The target is a YopX protein domain-containing protein from Calditrichota.

Target sequence: MKHTFLYQEGVWKANGIFSDENRQDIEVNGQMDIRHVKNSWIAESFLEMQLKEPVQIMNRYQIDVPETEQPFLSWTALNMALGPTKGHFVVVGDTIFSLFQTSDGQRGSESFRKIDDQHYHNKGFLIENDKVVSCWEIGWKKNNAE

Starting antibody Fv, numbered sequentially along each chain: VH: EVQLVESGGGLVKPGGSLKLSCTASGFEFRYFPFSWVRQTPEKRLEWVAFIRTRGKSKYYPDTVKGRFTISRDNAENTLYLQMSSLKSEDTAIYYCARANFLAMDYWGLGTTLTVSS VL: DIQMTQSPSSLSASLGGRVTITCKASQDVFKYLAWYQHKPGKGPRLLIHYASNLKPGIPSRFSGSGSGRDYSFSISNLEPEDVATYYCLQYLNFQSFGAGTKLELK

In silico complex, binder last:
């Protein structure tokens, strides 16, 4: 399976929902800009939770890409809310899985399942102290120009 | 309307203690990290404490580490700064600031701490 | 610690003019840099985030640019209400402010 999300440069639009212990089905919108540089992929995301006062989430992912193609990619991310986060992307068939850990000891997982070259479905969750503390379902659509 | 209101400032002698409060309204408090930032008499802005949304992660610069404790009560929409072993260098206006991945997007008007013999 | 070097420490300019303030970071901050306006008796006001993104409601005569370690902030068409102290902030790794730039009108 050839993947496009992360594996090609470009901009992806996000639309989906986020839930936590206190609120269900908060709308999330935004985008991710993916660039490839020497030995790294840089993904910068701007997401917005549609609360009465919107909550913006910005992340900068640095994905280490060795010269030879690998079955997994290590990454680190920076944002103010979760702190430093690190994880791996692992490709299994039509799905990119992510396993990650926040600096607060929370653990998470997500999947990016390919629908076609321009559409991915993303599901994920975060666990702390034997509880699912948040989860999300996001559709990613490649912004094809103009 | 987003509002942040600091209180608890005052005059304290060196070695003393004081607790600042910040009450928030107009938004979902629990989804935002917060900072305490102070303005010194020399007009410098200095970050002094940061707390993430769930209240577990707390961060301080070395200048206040061990003396200041940030905390939050998400049920009461209130942020706190407990200060102890106060020094004259801690004299400042203390601001409560909402962090929102756009840096600190809303600030209170501040509360003044004066540490003087 | 990421150190921010802000220049100049003060500026004097005429109404309708243009000023530019710079900040240099001790290391790459990847555009996680904000600009604030501060007036006595008020809290600081966020103008620009992510180096160049204007906060909603801020007039377009304020602008920011830069990348890596080097960032600039400009005000065009200066107005009396622009008299203030301006600060840069890096927010990549915790929070560090520049020393500030006091803007006065001639």

All structures and binding outcomes described here are computed predictions, and none comes from an assay.

## Design 1: heavy-chain positions 50 and 100

Heavy-chain Phe50Trp/Asn100Phe probably impairs binding severely. In the starting baseline, Phe50 in CDR-H2 rests against target Met80, and Asn100 in CDR-H3 hydrogen-bonds to target Gln56. The mutant has no reliably modelled binding position. Both side chains grow and the asparagine amide is lost, so crowding or a missing hydrogen bond could be responsible, but the mutations cannot be judged separately.

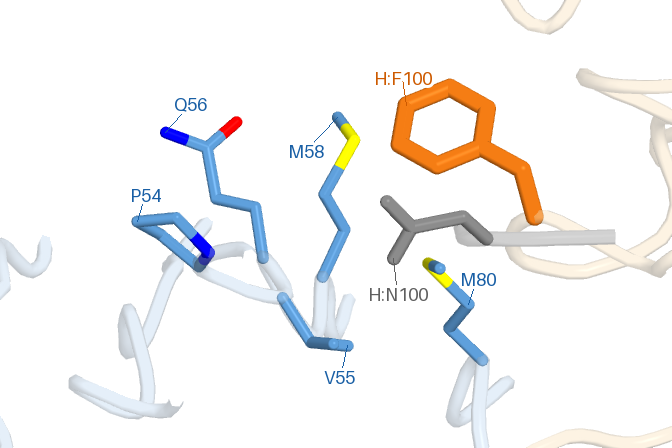
Heavy-chain Asn100Phe is shown with the old side chain in gray, the new one in orange, and target Pro54, Val55, Gln56, Met58 and Met80 in blue. In every panel, a dashed line is a polar contact in that particular model; some don't hold up in repeat predictions, and the text doesn't count them.

## Design 2: heavy-chain position 52 and light-chain position 50

Owing to heavy-chain Arg52Met/light-chain Tyr50Glu, the predicted complex weakens sharply. Arg52 in CDR-H2 hydrogen-bonds to the backbone of target Met80 and lies along Leu82 and Gly83, while Tyr50 in CDR-L2 hydrogen-bonds to target Glu44. The mutant cannot be placed with confidence. Methionine lacks arginine's hydrogen-bond donors, and the new glutamate may repel Glu44; either could contribute.

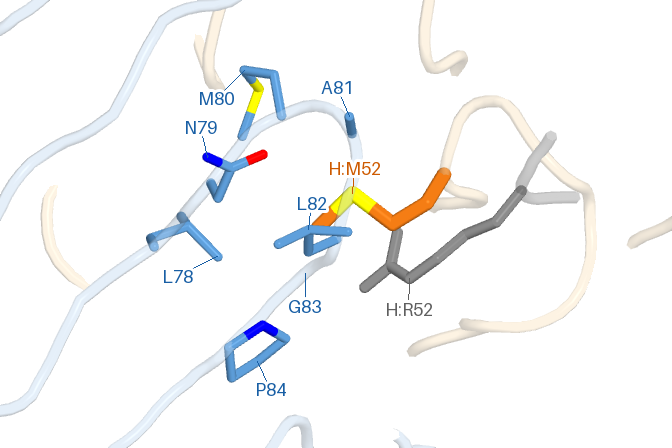
Heavy-chain Arg52Met is shown with the target loop from Asn79 to Pro84.

## Design 3: heavy-chain position 101

The heavy-chain Phe101Lys mutant shows greatly diminished predicted binding. Phe101 in CDR-H3 sits against target Gln56, Met58 and Met80, whereas the lysine variant yields no dependable arrangement. A plausible cost is burying a long, charged side chain among methionines, with no acidic partner to compensate.

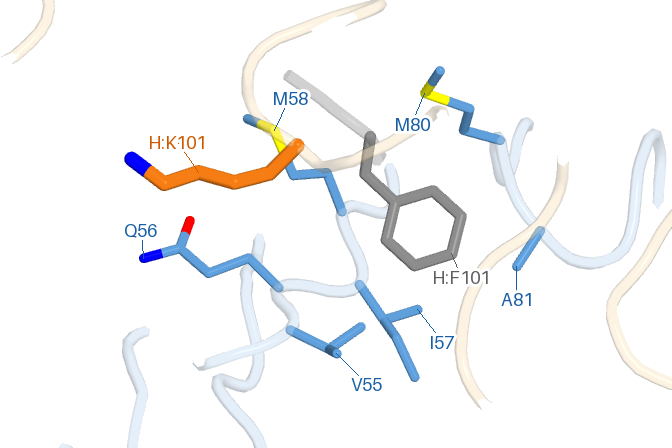
Heavy-chain Phe101Lys is shown with target Gln56, Met58, Met80 and their neighbors.

## Design 4: heavy-chain position 31

For heavy-chain Tyr31Phe, the result is likely worse binding. Tyr31 in CDR-H1 hydrogen-bonds to target Asp20 and also nestles against Arg23, Met49, Leu51 and Val55. With phenylalanine, the modelled placement becomes uncertain. Only the hydroxyl is removed, which suggests that its bond to Asp20 helps anchor the ring.

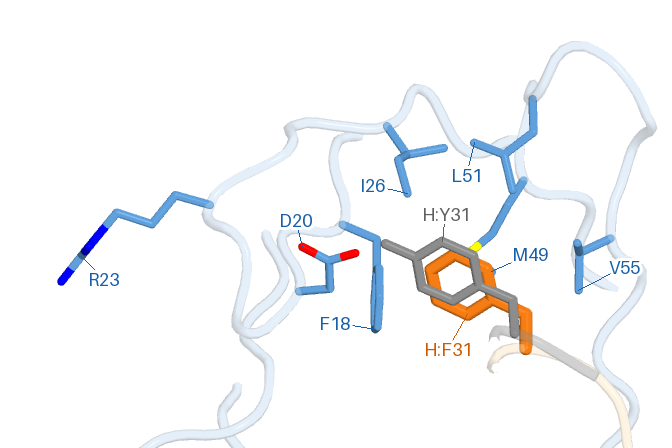
Heavy-chain Tyr31Phe is shown with target Asp20, Arg23, Met49, Leu51 and Val55.

## Design 5: heavy-chain position 52

Heavy-chain Arg52Ser is predicted to bind far worse. The arginine's contacts with target Met80, Leu82 and Gly83 give way to an unresolved binding mode. This mutation stands alone, so it shows that replacing Arg52 is enough to harm the prediction. Its combination of reach and hydrogen-bond donors probably suits the exposed backbone of this target loop.

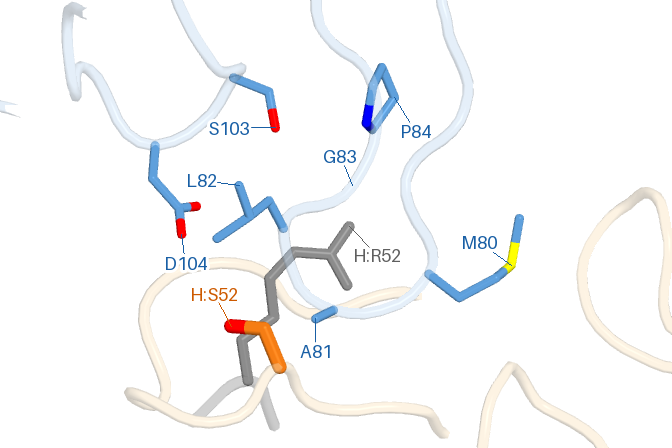
Heavy-chain Arg52Ser is shown with target Met80 to Pro84, Ser103 and Asp104.

## Design 6: heavy-chain position 98

The computed effect of heavy-chain Arg98Tyr is strongly unfavorable for binding. Arg98, at the base of CDR-H3, forms a salt bridge with target Glu53, and the mutant settles into no trustworthy complex. Neutral tyrosine cannot supply that charge pairing, and its ring may also disturb the antibody loop.

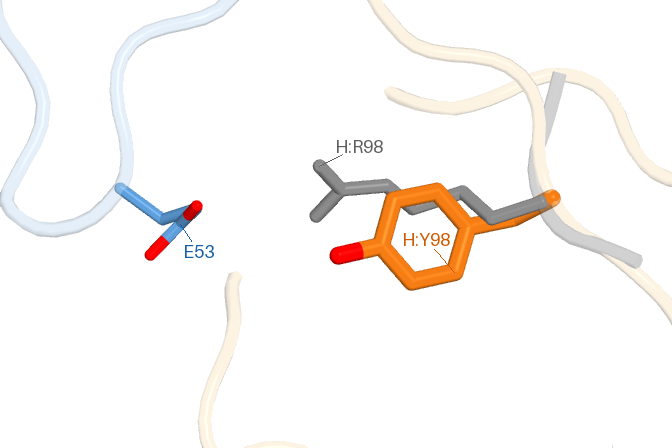
Heavy-chain Arg98Tyr is shown with target Glu53.

## Design 7: heavy-chain position 100

Heavy-chain Asn100Ile probably impairs binding by a wide margin. Asn100 hydrogen-bonds to target Gln56, but the isoleucine variant's position on the target is unclear. Isoleucine is branched and has no polar side-chain atoms. Together with design 1, this suggests that the site favors a compact amide over a hydrophobic group.

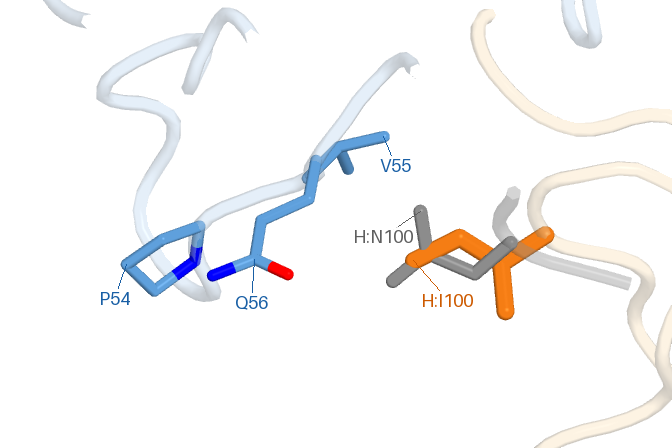
Heavy-chain Asn100Ile is shown with target Pro54, Val55 and Gln56.

## Design 8: heavy-chain position 57

With heavy-chain Ser57Asn, the complex is expected to weaken. Ser57 in CDR-H2 hydrogen-bonds to target Asp104, and no convincing geometry emerges for the mutant. Asparagine can also donate hydrogen bonds, so the short reach of the serine hydroxyl may matter more than polarity alone.

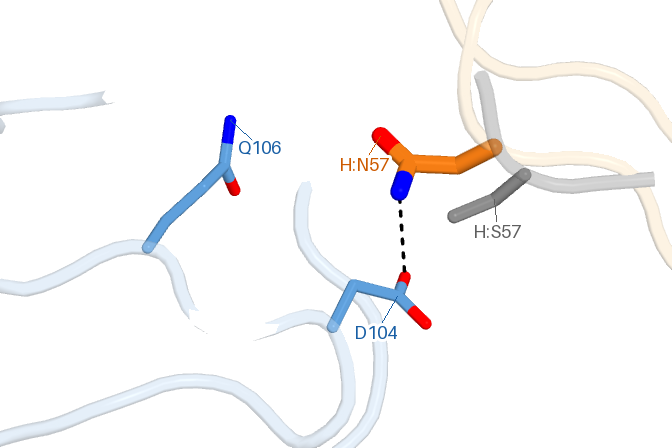
Heavy-chain Ser57Asn is shown with target Asp104 and Gln106.

## Design 9: light-chain position 95

The light-chain Gln95Tyr mutant shows enhanced predicted binding. Gln95 in CDR-L3 has no consistent contact with the target, whereas tyrosine reaches target Met80. Aromatic rings pair well with methionine, which may explain the gain.

The heavy chain also adjusts. Phe32 meets target Glu53, Asn100 gains a hydrogen bond to the backbone of target Pro54, and Leu102 replaces Phe101 against target Met58. This design becomes the baseline.

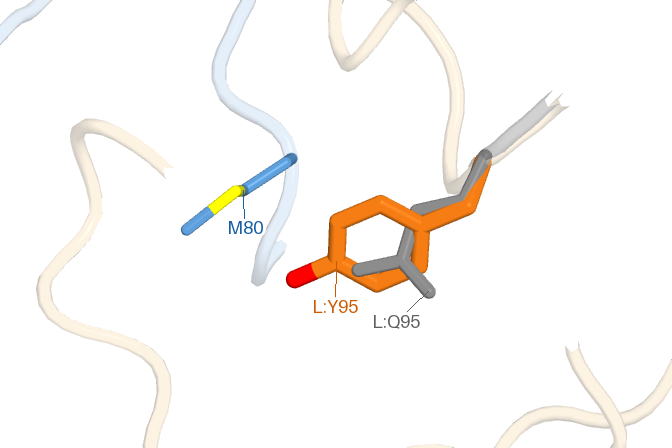
Light-chain Gln95Tyr is shown with target Met80.

## Design 10: heavy-chain position 101

For heavy-chain Phe101Gly, the result is likely much better binding. In the baseline, Phe101 leans on target Gln56, Ile57 and Ala81. Glycine gives up this packing and forms a backbone-to-backbone hydrogen bond with Gln56. Removing the side chain probably lets CDR-H3 approach the target strand closely, which the long lysine of design 3 would not allow.

The predicted gain comes despite lost packing of heavy-chain Arg52 with target Ala81, heavy-chain Leu102 with target Met58, and light-chain Tyr95 with target Met80. Phe101Gly joins Gln95Tyr in the baseline.

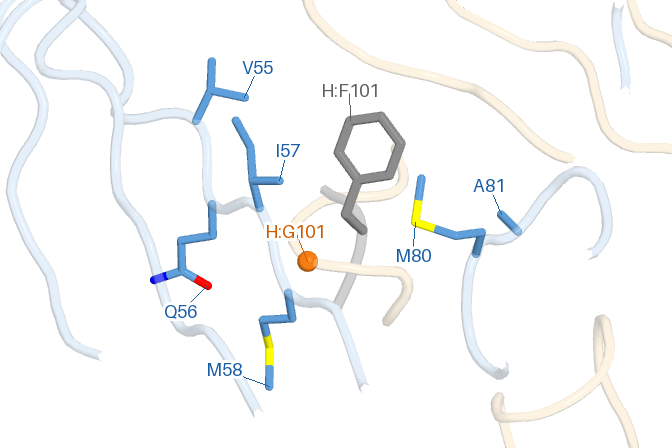
Heavy-chain Phe101Gly is shown with target Gln56, Ile57, Met58, Met80 and Ala81.

## Design 11: heavy-chain positions 32 and 52

Heavy-chain Phe32His/Arg52Gly is predicted to bind far worse. Phe32 in CDR-H1 contacts target Glu53 and Val55, and histidine retains only Val55. Arg52, which now lies against target Leu82 and forms a salt bridge with Asp104, becomes a glycine that merely grazes Met80 and Ala81.

Heavy-chain Val2 and Phe27 also lose target Glu53, and heavy-chain Arg54 loses its salt bridge with target Glu21. New contacts from heavy-chain Tyr31, Thr53 and Lys56 evidently do not compensate. The result agrees with the earlier Arg52 replacements, although the histidine's share is unknown.

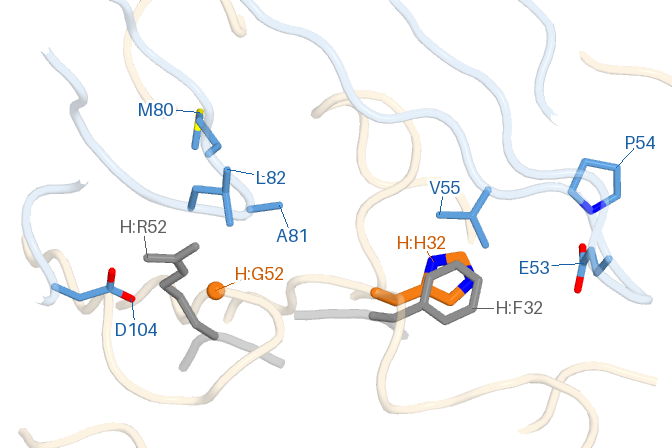
Heavy-chain Phe32His/Arg52Gly is shown with target Glu53, Val55, Met80, Ala81, Leu82 and Asp104.

## Design 12: heavy-chain positions 28 and 102

The computed effect of heavy-chain Glu28Asp/Leu102Gly is favorable for binding. In CDR-H1, the shorter aspartate keeps the salt bridge with target Arg23 but gives up the accompanying packing. In CDR-H3, Leu102 only brushes target Met58, and glycine makes a similarly faint contact with Met80.

Heavy-chain Phe50 and Arg52 gain packing with target Met80 and Ala81, respectively, while heavy-chain Arg30 comes close to the like-charged target Arg23. A less bulky CDR-H3 may let the neighboring loop seat better, but neither mutation is tested alone. Both enter the baseline.

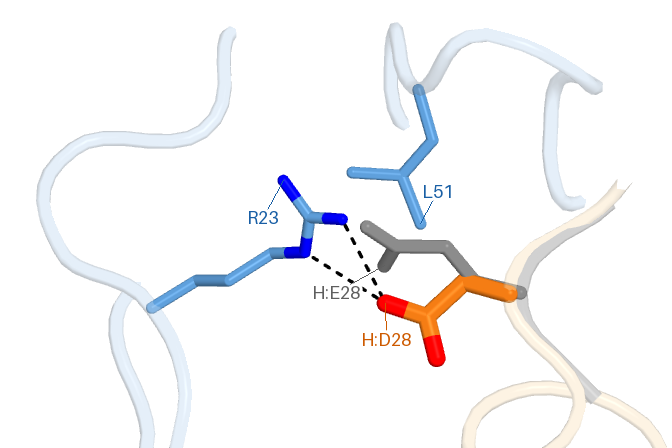
Heavy-chain Glu28Asp is shown with target Arg23 and Leu51.

## Design 13: light-chain position 49

Light-chain His49Gln probably makes little or no difference to binding. This framework histidine skims target Gln56, and glutamine skims both Gln56 and Met58. Such marginal contacts apparently contribute little, and the baseline keeps His49.

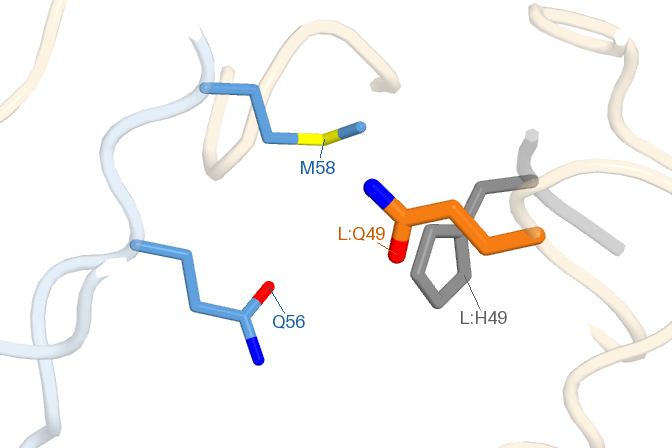
Light-chain His49Gln is shown with target Gln56 and Met58.

## Design 14: heavy-chain position 100

Owing to heavy-chain Asn100Asp, the modelled complex weakens. Asn100 hydrogen-bonds to the backbone of target Pro54 and Gln56. Aspartate keeps the bond and packing with Gln56 but loses Pro54, and heavy-chain Phe32 parts from target Glu53. A carboxylate cannot donate a hydrogen bond to a backbone carbonyl, so the amide's donor is probably important. Isoleucine and phenylalanine lack it too.

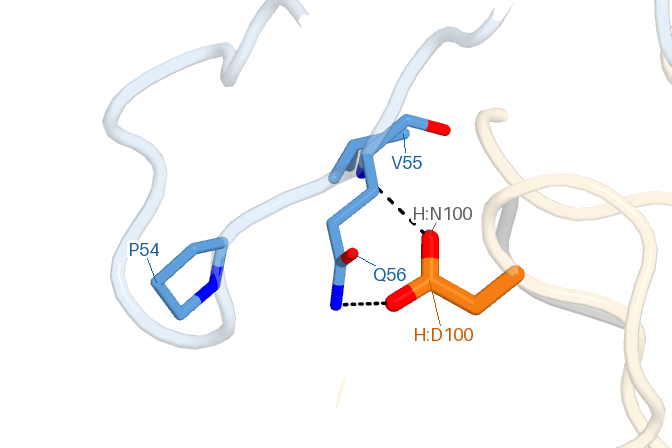
Heavy-chain Asn100Asp is shown with target Pro54, Val55 and Gln56.

## Design 15: light-chain position 50

The light-chain Tyr50Phe mutant shows essentially preserved predicted binding. The hydrogen bond to target Glu44 disappears, while the ring stays against target Phe46 and Met58. This hydroxyl therefore seems dispensable, unlike that of heavy-chain Tyr31. The baseline retains Tyr50.

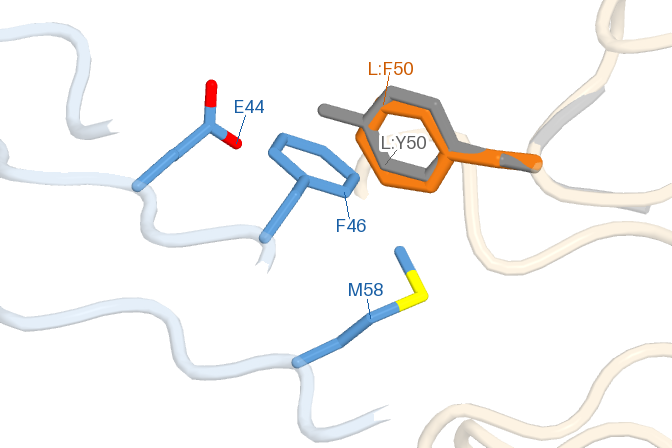
Light-chain Tyr50Phe is shown with target Glu44, Phe46 and Met58.

## Design 16: heavy-chain positions 56 and 101

For heavy-chain Lys56Asp/Gly101Val, the result is likely much worse binding. Lys56 in CDR-H2 is only loosely in touch with target Glu128 and Asn129, and aspartate puts a negative charge near Glu128. Val101 keeps the backbone hydrogen bond with target Gln56 and adds packing against it. Charge repulsion is a plausible cause, as is strain from a branched residue in place of glycine, but the pair does not distinguish them.

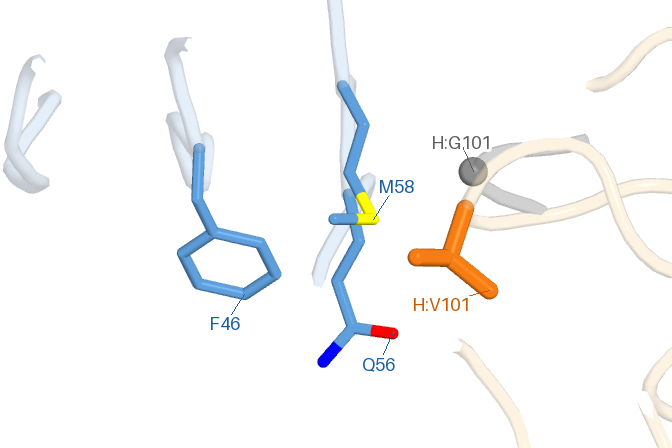
Heavy-chain Gly101Val is shown with target Phe46, Gln56 and Met58.

## Final design and target preferences

Design 12 is the best overall, combining heavy-chain Glu28Asp/Phe101Gly/Leu102Gly with light-chain Gln95Tyr. It is predicted to bind far better than the starting antibody, and its interface is modelled with confidence.

Final sequence: VH: EVQLVESGGGLVKPGGSLKLSCTASGFDFRYFPFSWVRQTPEKRLEWVAFIRTRGKSKYYPDTVKGRFTISRDNAENTLYLQMSSLKSEDTAIYYCARANGGAMDYWGLGTTLTVSS VL: DIQMTQSPSSLSASLGGRVTITCKASQDVFKYLAWYQHKPGKGPRLLIHYASNLKPGIPSRFSGSGSGRDYSFSISNLEPEDVATYYCLQYLNFYSFGAGTKLELK

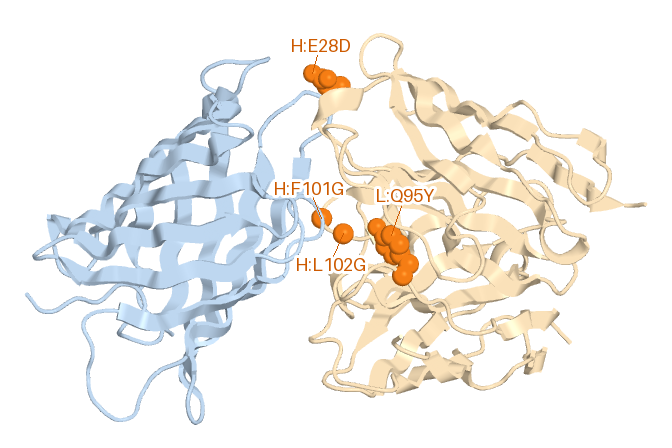
The final complex is shown with the target in pale blue, the antibody in pale orange, and side chains that differ from the start as orange spheres.

The predictions favor a compact CDR-H3 beside the target strand around Gln56. Heavy-chain position 101 does best as glycine, which bonds backbone to backbone, and position 100 as asparagine, whose amide can serve the backbone near target Pro54 and Gln56. Glycine at heavy-chain 102 and aspartate at heavy-chain 28, opposite target Arg23, are supported only as a pair.

Around this center, the models favor well-matched polar groups on the heavy chain: Tyr31 for target Asp20, Arg98 for Glu53, Ser57 for Asp104, and Arg52 for both Asp104 and the Met80–Ala81 backbone. Aromatic rings cover the nonpolar patches. Heavy-chain Phe50 and light-chain Phe94 and Tyr95 meet target Met80, while tyrosine or phenylalanine at light-chain 50 suits target Phe46 and Met58.

The predictions argue against replacing heavy-chain Arg52 or Arg98, removing the Tyr31 hydroxyl, enlarging Ser57, putting a hydrophobic or acidic residue at position 100, or placing a bulky or charged one at 101. With less certainty, because these changes occur only in pairs, they also discourage acidic residues facing target Glu44 or Glu128.